The target is an ESX-1 secretion-associated protein from Actinophytocola sp., with this sequence: MSPNLGVEIQSLREDAKVWDQAASDIAEPKRAVSGLTVNGGQDVTGMGERMGVDQTYERARRKVEELLGQGQEYLGVLADTLIAVANDYQAREQGSERGFRALDGELEGN

The starting binder is a 91-residue, three-helix minibinder: MDKYLKRLDKAAEKWGDQIKEDDIIELLEEIKDAYKNNKDGYDDSDKDVADIKDDKLNKLIGYFQFLMSIKRLKLRFREERKRDEDEDDDD

A model of the two together, with the target as the first chain:
């Protein structure tokens, strides 16, 4: 395997941390959107209720909340996948020590 | 390797199919239209009705923009993966 494999493994793990942190960062926005409900008696009065402003706002809020949850799931899958790839590469590198010797020193110097 | 990329592609497809910018923009336009119609019938004693507490709407728009930034990150990752595949195919 090339002398860059160790750098590739580290890069995958670092990317996984970035995506995992991004997934974790969605939790607060998602919770905040869940709390941004519009109560007709407090936030919208009789005219707004007749015009359906509270209902239309709630549809938009629920859609944003739903998509944030799906994004959190996607970023989690992305992070897990990068870890799995990194682990697979690491296992290959350890196994290849028996059968494949990289060109020693040349690959690292060049 | 192919198994991991298939899983990632499936998740990205699911996520991308659910994020239809036009759907959310249409809902935001419906809010704007309802606000305009409310303004036309609005009297001064009910000013809070038309506002939907600007803070809440502005925050919701901000979270929508955050959602779009996450979508952009997905597109960059796919571009990097596609570039790597092209290298492997050539050599």
């Amino acid at each position: 395997m090339s002398p860059n494999l160790g750098v590739e493994i580290q890069s995958l793990r670092e990317d996984a941390k970035v995506w995992d942190q991004a997934a974790s960062d969605i939790a607060e926005p998602k919770r905040a959107v869940s709390g941004l409900t519009v109560n007709g008696g407090q936030d919208v009065t009789g005219m707004g209720e007749r015009m359906g402003v509270d209902q239309t706002y709630e549809r938009a809020r629920r859609k944003v909340e739903e998509l944030l949850g799906q994004g959190q799931e996607y970023l989690g899958v992305l992070a897990d996948t990068l870890i799995a790839v990194a682990n697979d590469y690491q296992a290959r590198e350890q196994g290849s020590e028996r059968g494949f010797r990289a060109l020693d020193g040349e690959l690292e110097g060049n | 390797m192919d198994k991991y990329l298939k899983r990632l592609d499936k998740a990205a497809e699911k996520w991308g199919d659910q994020i239809k910018e036009d759907d959310i923009i249409e809902l935001l336009e419906e809010i704007k239209d309802a606000y305009k119609n409310n303004k036309d019938g609005y009297d001064d004693s009910d000013k809070d009705v038309a506002d939907i507490k600007d803070d809440k709407l502005n925050k919701l728009i901000g979270y929508f923009q955050f959602l779009m930034s996450i979508k952009r990150l997905k597109l960059r990752f796919r571009e990097e993966r596609k570039r790597d595949e092209d290298e492997d195919d050539d050599d």

The site is mostly helical, a long strip of nonpolar and aromatic target residues that includes Trp19, Ile26, Val33, Tyr57, Val64, Leu67, Leu68, Tyr74 and Leu78, with a loop around Leu36 and charged residues along its edges. All structures and binding changes here are computed, and none has been checked by experiment. Each mutant is compared with the baseline, the best design up to that point.

The first mutant, N38F/L57I, is predicted to destabilize the complex. In the baseline, binder Asn38 rests against target Met51, and binder Leu57 against target Tyr57. The mutant cannot be placed reliably, so its contacts are unknown. Either the bulky ring or isoleucine's branch near the backbone could be at fault.

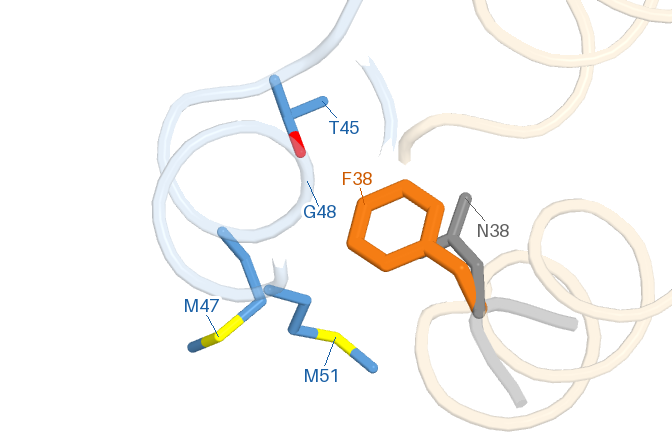
N38F near target Met47 and Met51, with the old side chain in gray, the new one in orange and target residues in blue. Throughout, dashed lines are the polar contacts of just the one model drawn; the text goes by what most predictions agree on, which may be fewer bonds.

With L60A/Y63I, computed binding goes down. Both positions lie on binder helix 3, where Leu60 meets target Tyr57, Ala60, Arg61 and Val64, and Tyr63 covers target Pro29, Ala32, Val33 and Leu36. No dependable structure emerges, but shrinking both side chains probably leaves nonpolar surface unfilled.

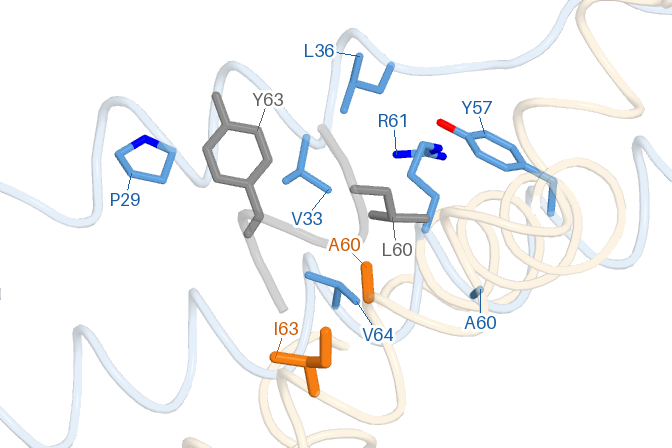
L60A/Y63I laid onto the baseline pose, beside target Pro29, Val33, Tyr57 and Val64.

N38M/D46I leaves predicted binding about the same. Binder Met38 keeps the contact with target Met51 and adds Val53, while loop position 46 has no lasting contact before or after. Binder Trp15 also reaches target Leu75. The extra packing brings no clear gain, and the baseline stays.

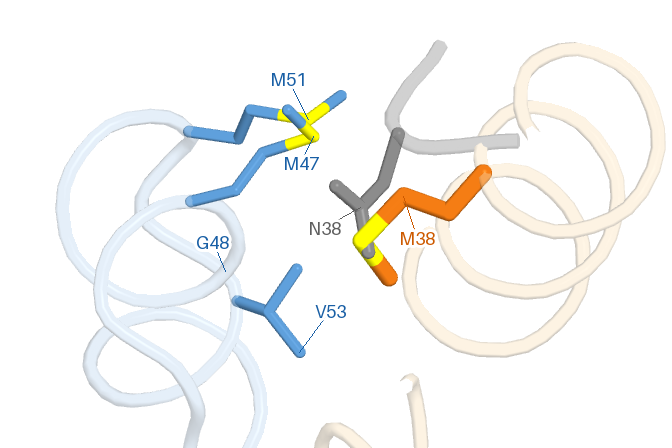
N38M beside target Met51 and Val53.

Predicted binding is weaker for K53I/Y63F. The first edit removes the positive charge of binder Lys53, which lies against target Asp43, and the second removes the hydroxyl of binder Tyr63. Either loss could matter, and the mutant's placement is too uncertain to say which.

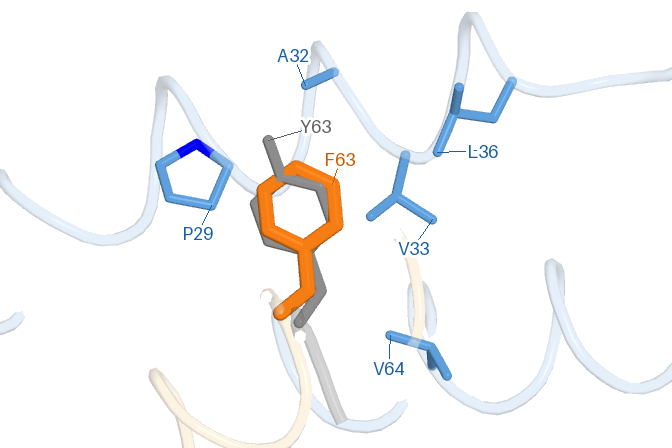
Y63F among target Pro29, Ala32, Val33 and Leu36.

L8R/A34S makes little difference to computed binding. Binder Leu8, on helix 1, lies against target Leu78 and Thr81, while Ala34, on helix 2, only grazes target Met51 and Val53. One might expect a penalty for putting a charge against leucine, and with no trustworthy pose its absence goes unexplained. Neither edit is kept.

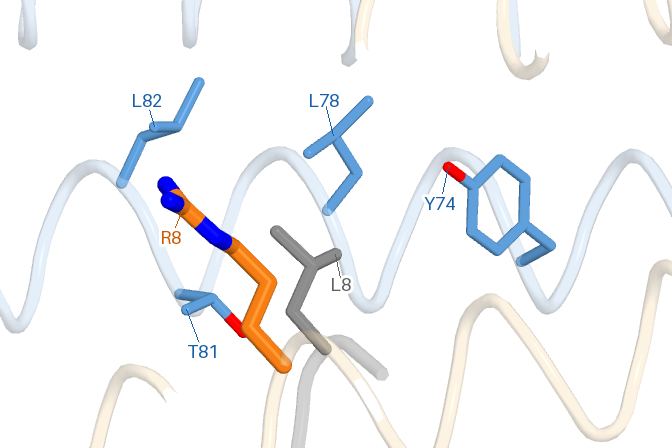
L8R laid onto the baseline pose, near target Leu78 and Thr81.

Y4F/L27W is predicted to destabilize the complex. Binder Tyr4 starts against target Val85 and Asp88, and binder Leu27 against target Arg59 and Ala60. The new arrangement is unresolved. Tryptophan may be too large for its place, or the tyrosine hydroxyl may be missed.

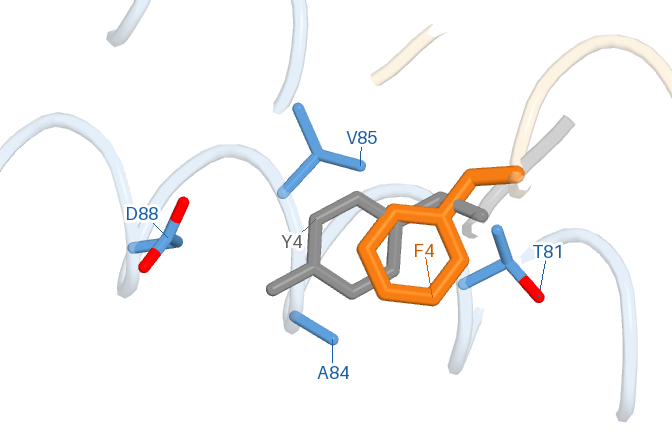
Y4F near target Val85 and Asp88.

With K74M, computed binding goes up. Binder Lys74, on helix 3, lies against target Tyr74, whereas the methionine contacts target Trp19 and Leu75. Methionine is long and flexible like lysine but uncharged, so it can probably settle into this hydrophobic patch without the cost of stripping water from a charge. This mutant becomes the baseline.

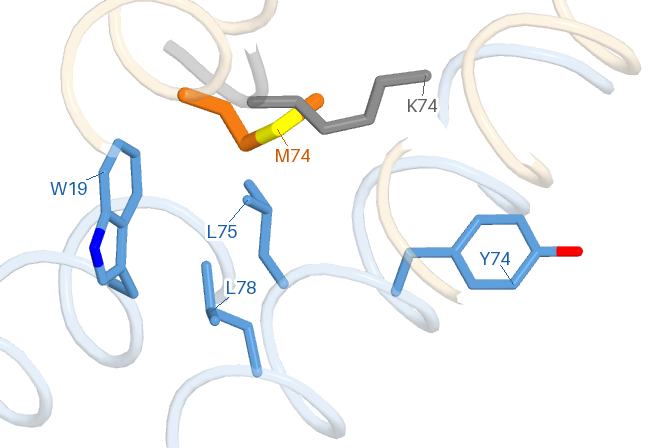
K74M among target Trp19, Tyr74 and Leu75.

Predicted binding is much weaker for W15N/N37A. Binder Trp15 spreads its ring over target Gln70, Gly71 and Tyr74, while binder Asn37 hardly reaches target Met51. Glycine leaves a hollow on a helix that a broad ring can fill and asparagine cannot. That makes W15N the likelier cause, although the edits come together and yield no reliable structure.

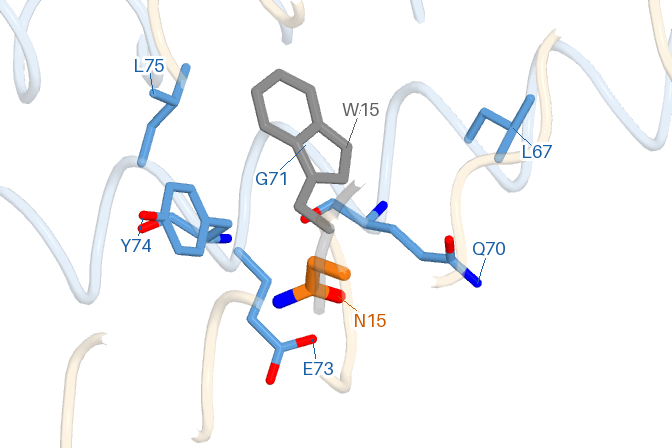
W15N opposite target Gln70, Gly71 and Tyr74.

F64M sends computed binding down. Both side chains, on binder helix 3, touch target Val64, but helix 2 loses contacts: binder Ile24 with target Val64, Leu27 with Arg59, and Glu30 with Thr56. Gains elsewhere, including binder Tyr4 on target Ala84, do not compensate. The rigid ring may help hold the neighboring helix in position.

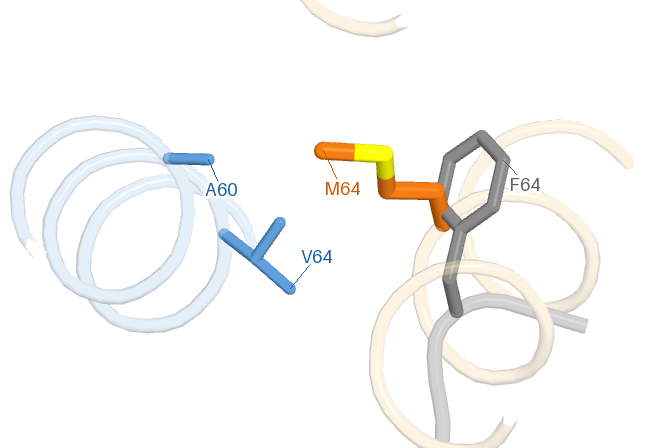
F64M beside target Ala60 and Val64.

D22A/I31V, on binder helix 2, is predicted to stabilize the complex. Position 22 has no persistent target contact in either form, and Val31 meets target Thr56 and Tyr57 just as isoleucine does, so local contacts do not explain the gain. The pose shifts, however, and binder Tyr4 now lies against target Asp15 and hydrogen-bonds to it and to Trp19. Some packing is lost, including binder Ile24 on target Val64. Both edits enter the baseline, with their separate contributions unknown.

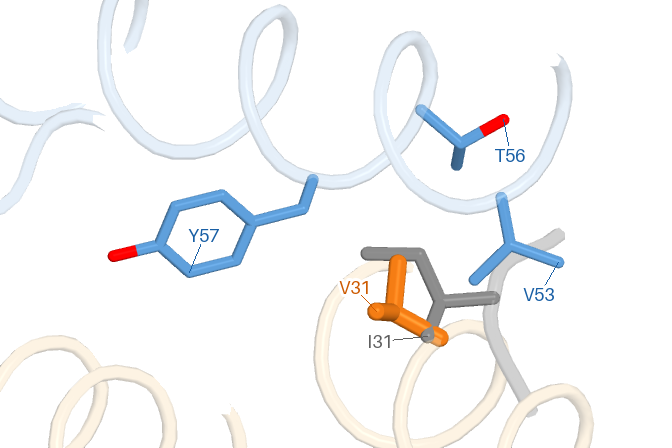
I31V beside target Val53, Thr56 and Tyr57.

Computed binding drops sharply with A11K/D88V. Binder Ala11, on helix 1, sits against target Tyr74, whereas the lysine reaches Val77. Binder position 88, in the tail, stays off the target. Binder Gln18 gains a hydrogen bond to target Tyr74, but Tyr4 loses its bonds to target Asp15 and Trp19, suggesting that helix 1 is displaced.

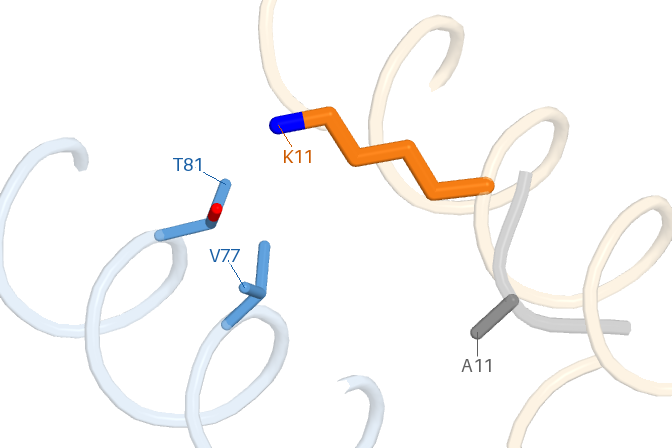
A11K near target Val77 and Thr81, with the old binder laid onto the new pose.

A11K alone also makes predicted binding much weaker, so the tail edit is not needed for the loss. The lysine touches target Tyr74 and Val77, while binder Tyr4 again gives up its hydrogen bonds and moves to target Val85. Alanine probably allows a close approach that a long, charged side chain prevents.

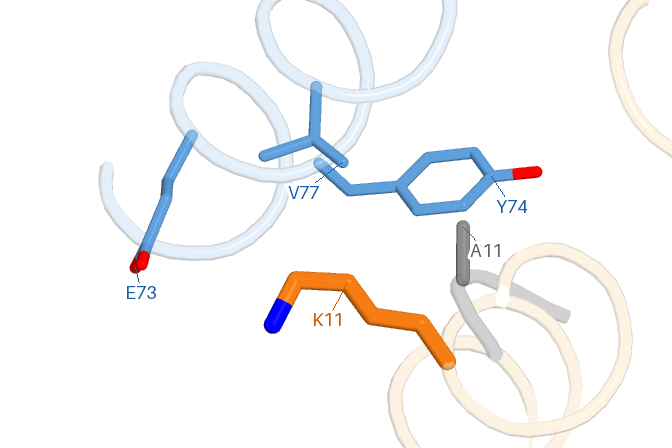
A11K beside target Tyr74 and Val77, with the old binder laid onto the new pose.

M1L/L67F is predicted to destabilize the complex. Binder position 1 only brushes target Tyr89 either way. On helix 3, binder Phe67 keeps the leucine's contacts with target Leu67 and Leu68 and adds Gly71, yet binder Tyr4 loses its hydrogen bonds. The larger ring may disturb an already snug fit.

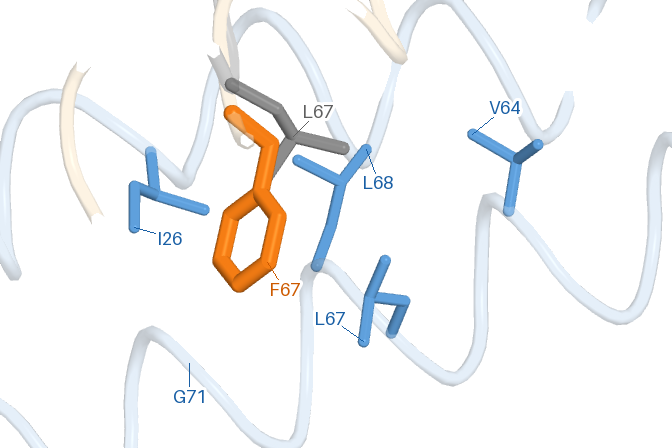
L67F among target Leu67, Leu68 and Gly71.

For Y4N/K59Y, predicted binding is weaker. Binder Tyr4 supplies hydrogen bonds to target Asp15 and Trp19 and packing against Leu78 and Leu82, whereas Asn4 touches only Val85. Binder position 59 stays on target Leu36. Y4N is the likelier cause, since asparagine is polar but has neither tyrosine's reach nor its ring.

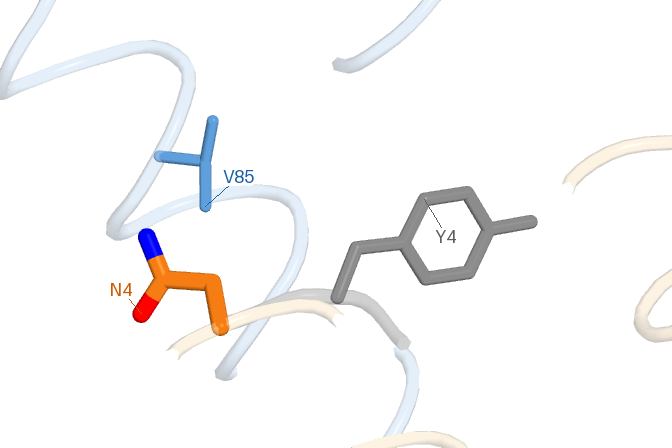
Y4N near target Val85, with the old binder laid onto the new pose.

Y35L/L60E is predicted to destabilize the complex greatly. Binder Tyr35 touches target Val53, and binder Leu60 nestles among target Val33, Tyr57, Ala60, Arg61 and Val64. The mutant has no well-defined placement. Burying a carboxylate in these largely nonpolar surroundings is probably costly even with an arginine nearby, though Y35L may contribute.

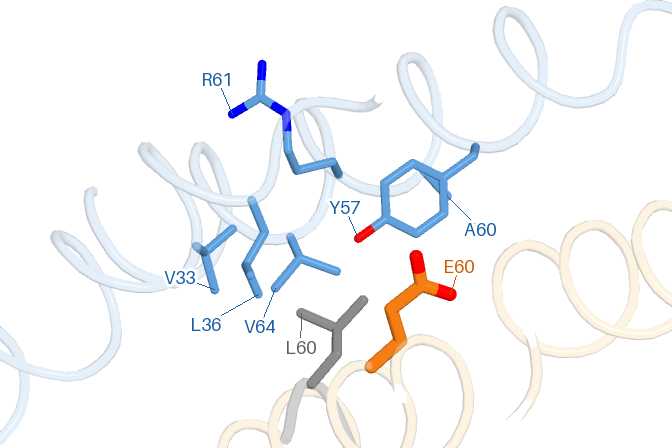
L60E among target Val33, Tyr57, Arg61 and Val64.

Computed binding goes down with R7K/A11R. Binder Arg7 lies along target Val77 and Thr81, but lysine there holds no steady contact. Binder Arg11 touches target Tyr74 and Val77, and the Tyr4 hydrogen bonds disappear. This echoes A11K and again suggests that position 11 lacks room for a long, charged residue.

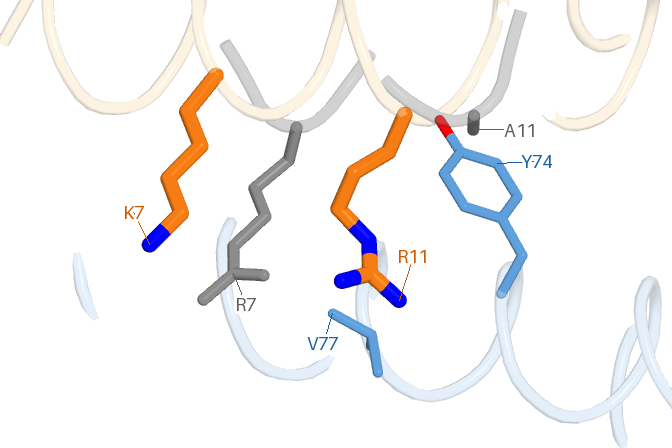
R7K/A11R near target Tyr74 and Val77, with the old binder laid onto the new pose.

R7K/K56I also weakens predicted binding. Binder Lys7 again loses touch with the target. On helix 3, Ile56 keeps the lysine's contacts with target Leu36 and Tyr57 and adds Val38, but its side chain cannot hydrogen-bond to the backbone of target Thr37. The Tyr4 bonds vanish too. Either edit could be responsible, and the added nonpolar contact does not make up the loss.

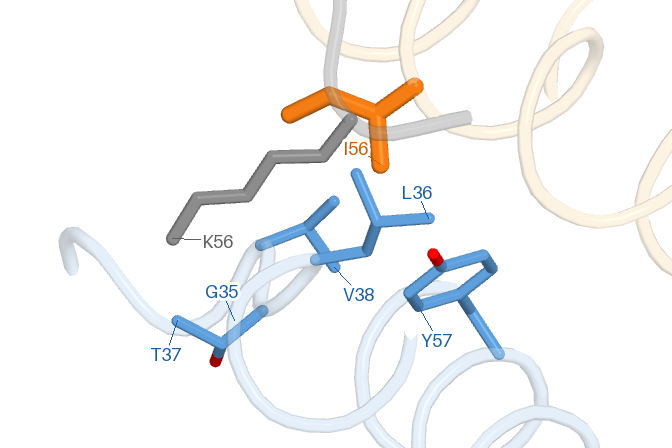
K56I beside target Leu36, Thr37, Val38 and Tyr57.

With A12I/I70L, predicted binding is stronger. Binder position 12 makes no stable target contact with either residue, and Leu70, like the isoleucine, meets target Ile26. Elsewhere, binder Phe64 gains contact with target Val64, and binder Met74 with target Leu75. A subtle repacking may explain the gain, but neither edit can be credited alone. Both are kept.

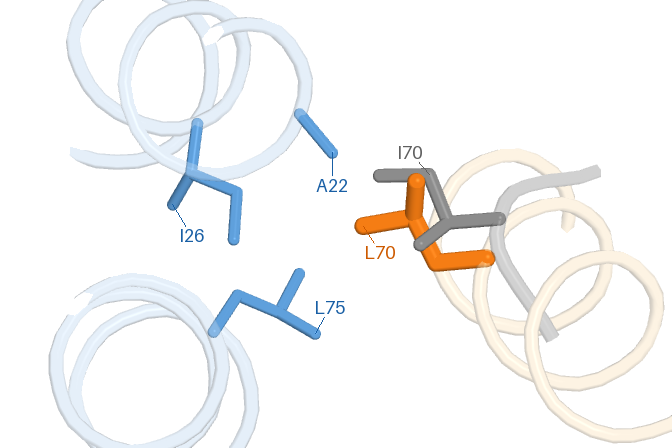
I70L near target Ala22, Ile26 and Leu75.

This mutant is the best design overall. It carries A12I/D22A/I31V/I70L/K74M, has a confidently modelled interface, and is predicted to bind much more strongly than the starting design.

Its sequence is: MDKYLKRLDKAIEKWGDQIKEADIIELLEEVKDAYKNNKDGYDDSDKDVADIKDDKLNKLIGYFQFLMSLKRLMLRFREERKRDEDEDDDD

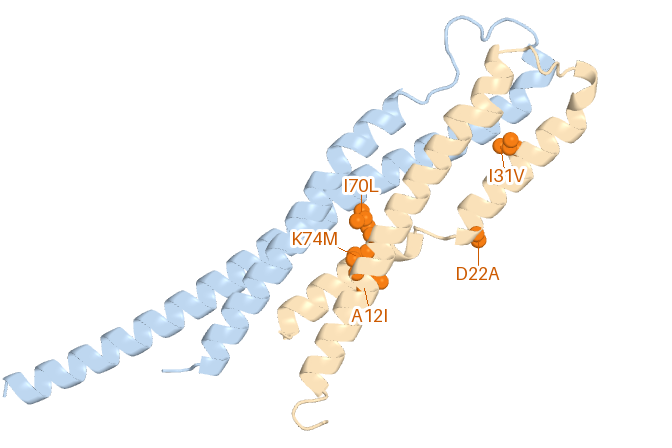
The final complex, with the target in pale blue, the binder in pale orange and side chains that differ from the start as orange spheres.

For this target, the predictions favor a largely hydrophobic face on binder helix 3. It has leucine at position 60 against target Tyr57 and Val64, tyrosine at 63 over Pro29 and Val33, and leucines at 67 and 70 against Leu68 and Ile26, respectively. The clearest single-edit evidence supports phenylalanine over methionine at binder position 64, and methionine over lysine at 74, beside target Trp19 and Leu75.

On binder helix 1, they favor a small residue at 11 against target Tyr74, a broad tryptophan at 15 over target Gly71, and a tyrosine at 4 that can hydrogen-bond to target Asp15 and Trp19. Binder Arg7 and Lys56 also appear worth keeping, although the evidence for these, as for most positions, comes from paired edits.

The predictions argue against long, charged side chains at binder position 11, a small or acidic residue at 60, and extra bulk at 27 or 67. They also discourage judging an edit by its new local contacts, since several mutants that gain one lose the Tyr4 hydrogen bonds and have weaker computed binding.